Design review of a nanobody against an Aspergillus ABM domain-containing protein

This site on an Aspergillus ABM domain-containing protein mixes acidic and hydrophobic side chains along a strand and the neighboring helical surface. A binder has to cover the greasy parts without stranding charges or backbone polar groups away from water.

Target sequence: MAEIHLIATLRPAPGKAAEVHPSHFLPRFALRRSLFTDLQLRQILCETAENVEQLEPSCLTFLLTECRRPDDTIEFKVIERWASQEALEQHQHKSWLRTMYTAFDERDLLAGPEEIEMLKVISGFTTR

Starting nanobody sequence: DVQLVESGGGLVNPGGSLRLSCAASGRTSSKDAIGWFRQAPGKEREFVVAINWKFIFRDAVSLEGRFTISRDNAKNTVYLQINSLRPEDTAVYYCASGSSKDPDLWRDEGSWDYWGQGTLVTVSS

All structures and outcomes here are computed predictions, with no experimental check. Numbering runs sequentially along each chain and follows no antibody scheme. Each candidate makes its replacements in the parent sequence, meaning the best nanobody so far.

At the start, the binder's CDR2 and adjoining framework form backbone hydrogen bonds with target strand residues E114, I116 and M118, while CDR3 lies near the helical surface.

1. The predicted effect of F57Q, in CDR2, on binding is unfavorable. Binder F57 rests against target I116 and M118, and with glutamine the nanobody cannot be placed reliably. A polar amide is probably a poor substitute for a ring covering hydrophobic side chains. The parent sequence keeps F57.

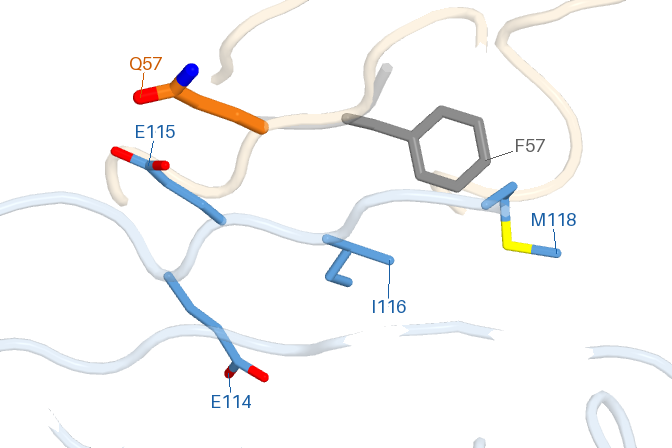
F57Q is overlaid on the earlier pose near target I116 and M118, with the old side chain gray, the new one orange and target residues blue. Only one of the repeated predictions is pictured each time, with dashes for its possible hydrogen bonds; the discussion ignores those that don't recur across predictions.

2. The R58K variant, also in CDR2, is predicted to bind more avidly than the parent sequence. Arginine forms a salt bridge with target E117, lies against it, and makes backbone hydrogen bonds to I116 and M118. Lysine keeps all of this and also pairs with target E115, which plausibly explains the gain. R58K is carried forward.

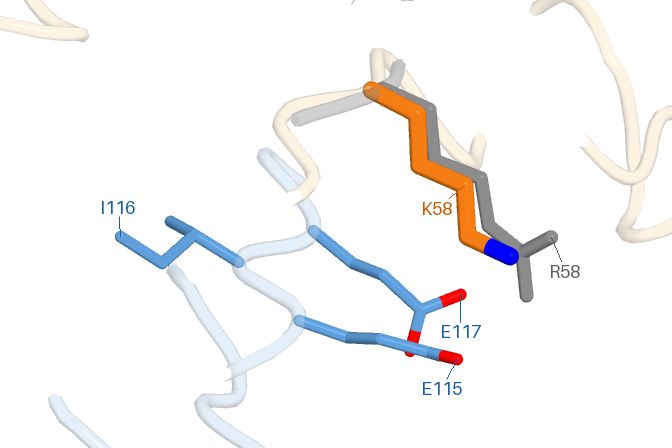
R58K is shown with target E115, I116 and E117.

3. Once N52I is introduced in CDR2, the nanobody becomes a much weaker predicted binder. Asparagine only grazes target P113, and the isoleucine variant has no dependable pose, so the contacts do not explain the loss. Asparagine may help shape the loop, and it stays.

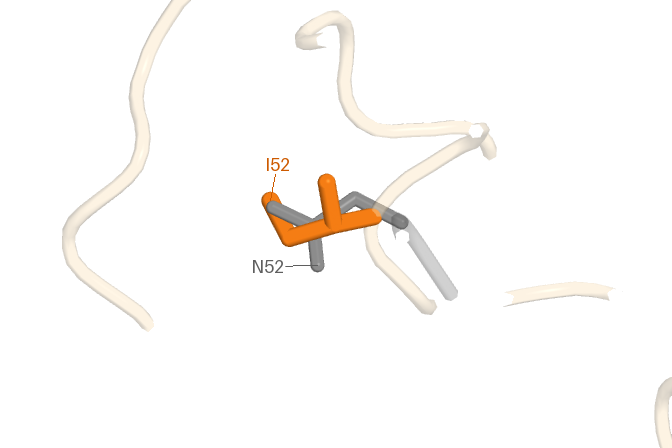
N52I is overlaid on the earlier pose, with no target residue close enough to draw.

4. Next is F55N, in CDR2, and the resulting binder is modelled as far looser than the parent sequence. Phenylalanine nestles among target Y101, E114 and I116, spanning helix and strand. Asparagine leaves the placement uncertain, presumably because it is too small and polar to fill that space. F55 is retained.

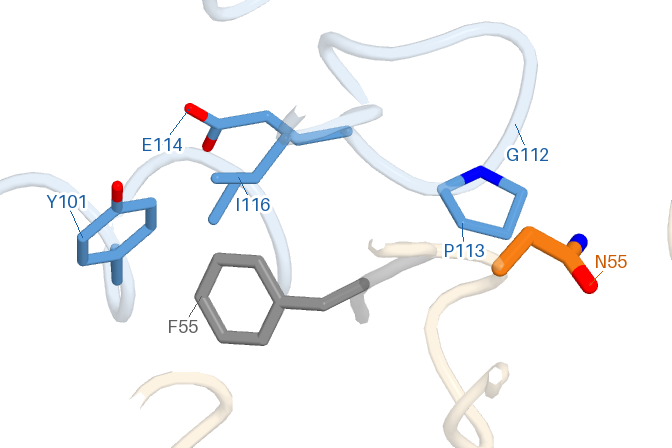
F55N is overlaid on the earlier pose beside target Y101, E114 and I116.

5. With D59V in CDR2 and R107P in CDR3, predicted engagement of the target wanes sharply. Both original residues merely brush target M118, and the variant has no trustworthy pose. Branched valine or rigid proline could distort its loop, but their effects cannot be separated. Neither is kept.

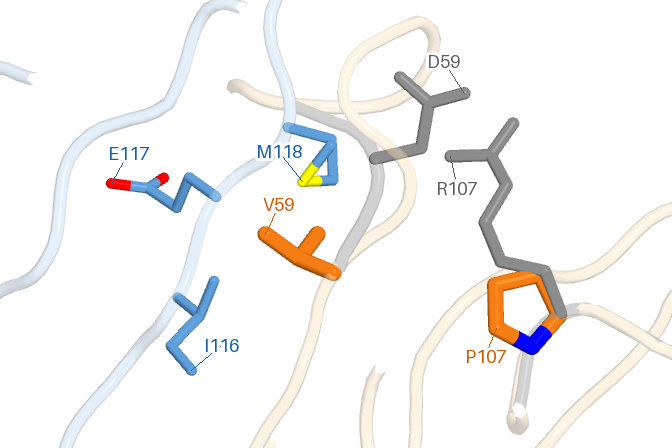
D59V and R107P are overlaid on the earlier pose near target I116, E117 and M118.

6. For this binder, the CDR2 pair F57R and D59R is expected to hinder binding severely. The parent sequence covers target I116 and M118 with F57, while its D59 skims M118; the variant cannot be positioned with confidence. Losing the ring may matter, as with F57Q, though either arginine could contribute. Both are dropped.

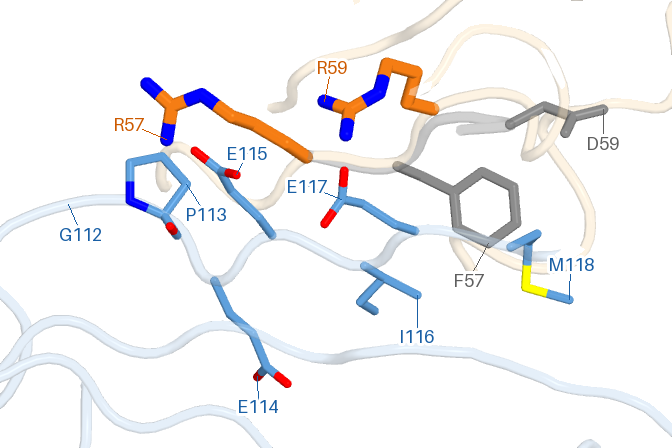
F57R and D59R are overlaid on the earlier pose along target G112 through M118.

7. The computed effect of K58Q with D59F on binding is strongly unfavorable. The nanobody adopts a different pose, in which F59 presses on target M118 where aspartate scarcely reached it. Binder Q58 only grazes target Q85 and E89, giving up lysine's salt bridges and backbone bonds to the strand. The new packing apparently cannot repay that loss, although either replacement could drive the shift. The parent sequence stands.

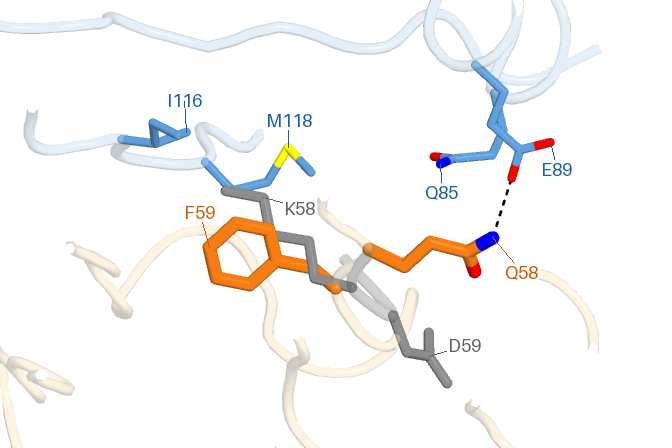
K58Q and D59F are shown near target Q85, E89, I116 and M118, with the old binder laid onto the new pose.

8. The variant with K54R in CDR2 and D102I in CDR3 is expected to bind more avidly than the parent sequence. Arginine keeps lysine's backbone bond to target E114, adding packing against Y101 and a salt bridge with D105. Binder I102 settles against target H93, where aspartate only skirted Q92 and H93. Either could supply the gain, and both are carried forward.

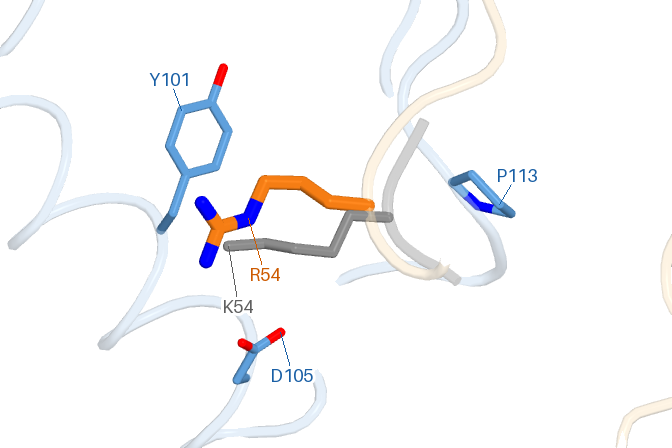
K54R is shown with target Y101, D105 and P113.

9. Once D59M is introduced alone, predicted binding becomes much weaker. Aspartate has only marginal contact with target M118, yet methionine leaves no reliable pose. The contacts do not account for this; a role for aspartate in loop conformation is one possibility. D59 stays.

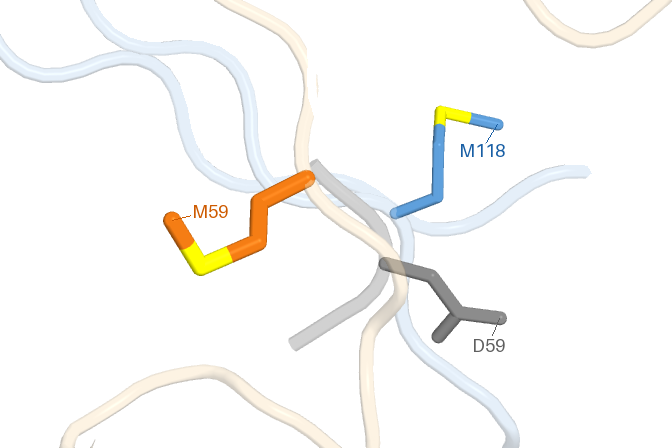
D59M is overlaid on the earlier pose beside target M118.

10. The replacement here is I56H, in CDR2, and it gives a far looser binder in the prediction. Isoleucine lies against target P113 and E115 while its backbone bonds to E114 and I116. Histidine yields no credible placement, perhaps because its flat, more polar ring disturbs the strand pairing. I56 is retained.

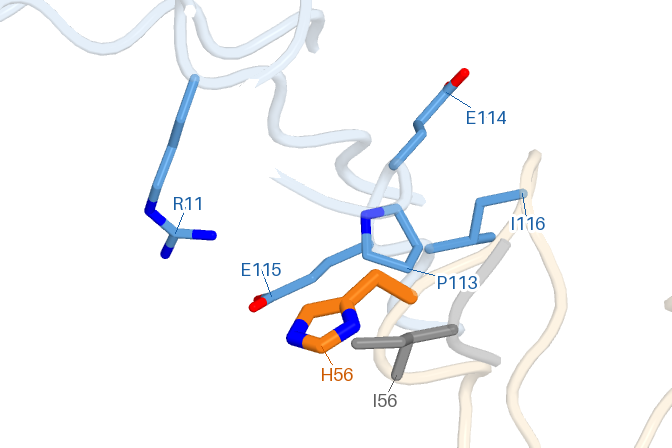
I56H is overlaid on the earlier pose near target R11 and P113 through I116.

11. With R54I, modelled engagement of the target wanes. Isoleucine preserves the packing against target Y101 and the backbone bond to E114, but loses the salt bridge with D105. This suggests that arginine's charge contributes beyond its bulk, and R54 remains.

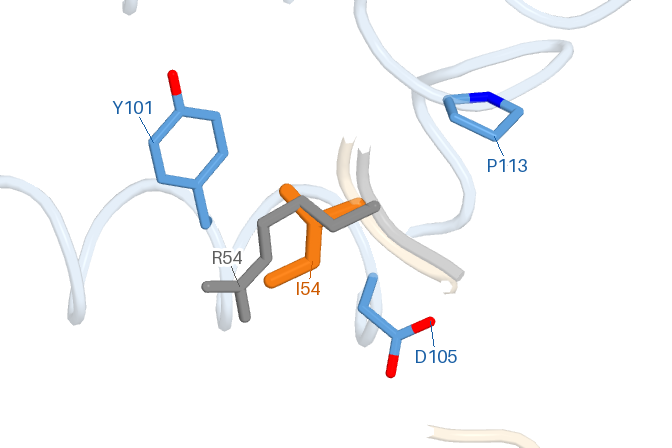
R54I is shown with target Y101, D105 and P113.

12. For this binder, F55Y is predicted to hinder binding greatly. Tyrosine keeps the ring contacts with target Y101, E114 and I116 and adds a hydrogen bond to Y101. However, binder A60 loses its backbone bond to target M118, and binder V61 leaves target K120. Accommodating the hydroxyl may pull the far end of the paired segment away. The replacement is discarded.

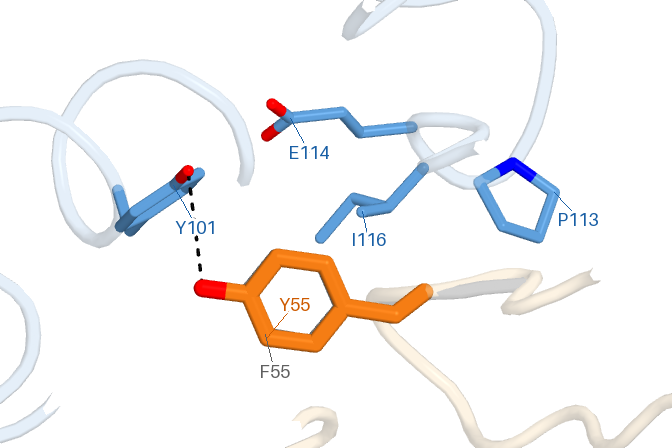
F55Y is shown with target Y101, P113, E114 and I116.

13. The expected effect of F55M with R107Q on binding is strongly unfavorable, and no dependable pose emerges. In the parent sequence, F55 fits among target Y101, E114 and I116, whereas binder R107 only brushes target Q85 and M118. Ring loss is the likelier cause, given the other results at position 55, but this pair does not isolate it. Neither is kept.

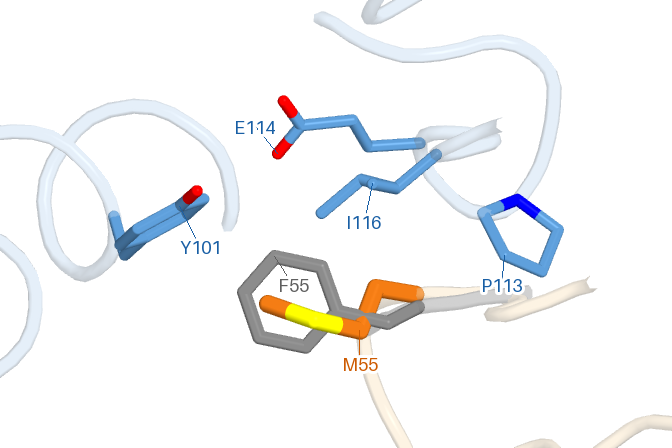
F55M is shown with target Y101, P113, E114 and I116.

14. The F55K variant is predicted to bind far less avidly than the parent sequence. Phenylalanine's fit against target Y101, E114 and I116 gives way to an uncertain placement. Despite the nearby glutamate, a flexible charged chain seems unable to stand in for the nonpolar ring. F55 stays.

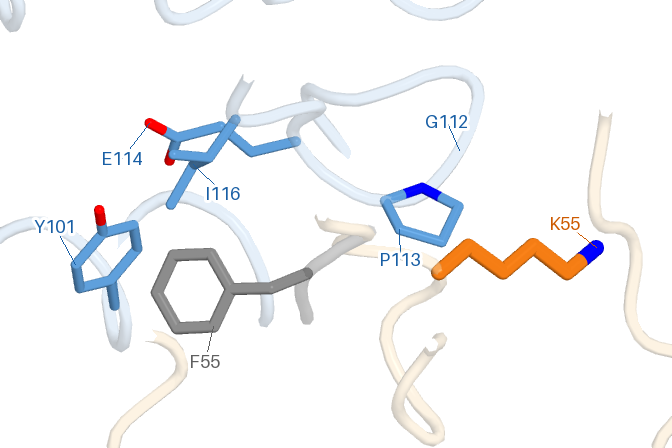
F55K is overlaid on the earlier pose beside target Y101, E114 and I116.

15. Once D104I is introduced in CDR3, the nanobody becomes a much tighter predicted binder. Aspartate hydrogen-bonds to target Q85 but sits against the like charge of E89. Isoleucine contacts target Q85, L88, E89 and Q92, with a backbone hydrogen bond to Q92, and binder P103 now meets Q92 too. Relief of repulsion and better helix coverage probably both contribute. D104I is carried forward.

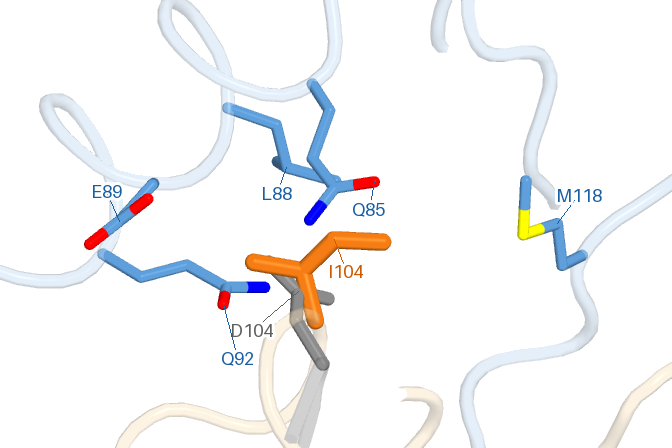
D104I is shown with target Q85, L88, E89, Q92 and M118.

The best design combines K54R, R58K, D102I and D104I. It is predicted to bind far better than the starting nanobody, with a confidently modelled interface.

Final sequence: DVQLVESGGGLVNPGGSLRLSCAASGRTSSKDAIGWFRQAPGKEREFVVAINWRFIFKDAVSLEGRFTISRDNAKNTVYLQINSLRPEDTAVYYCASGSSKIPILWRDEGSWDYWGQGTLVTVSS

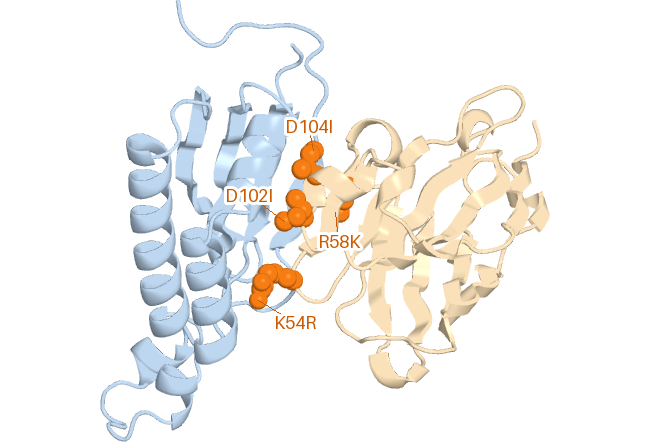
The final complex shows the target in pale blue and the binder in pale orange, with side chains that differ from the start as orange spheres.

The predictions favor a binder that pairs its backbone with the target strand through positions 54, 56, 58 and 60, supported by hydrophobic F55, I56 and F57. Position 55 appears to need phenylalanine, since even tyrosine fares much worse. Positive charge is favored where it reaches a specific partner: arginine at 54 for target D105, and lysine at 58 for target E115. Against the helical surface from target Q85 to H93, the predictions favor nonpolar CDR3 side chains, clearly isoleucine at 104 and possibly at 102.

They disfavor an acid beside target E89 and polar or charged replacements at binder positions 55 to 57. Binder N52 and D59 are best preserved despite their slight contacts, because every candidate that changes either is predicted to bind far worse.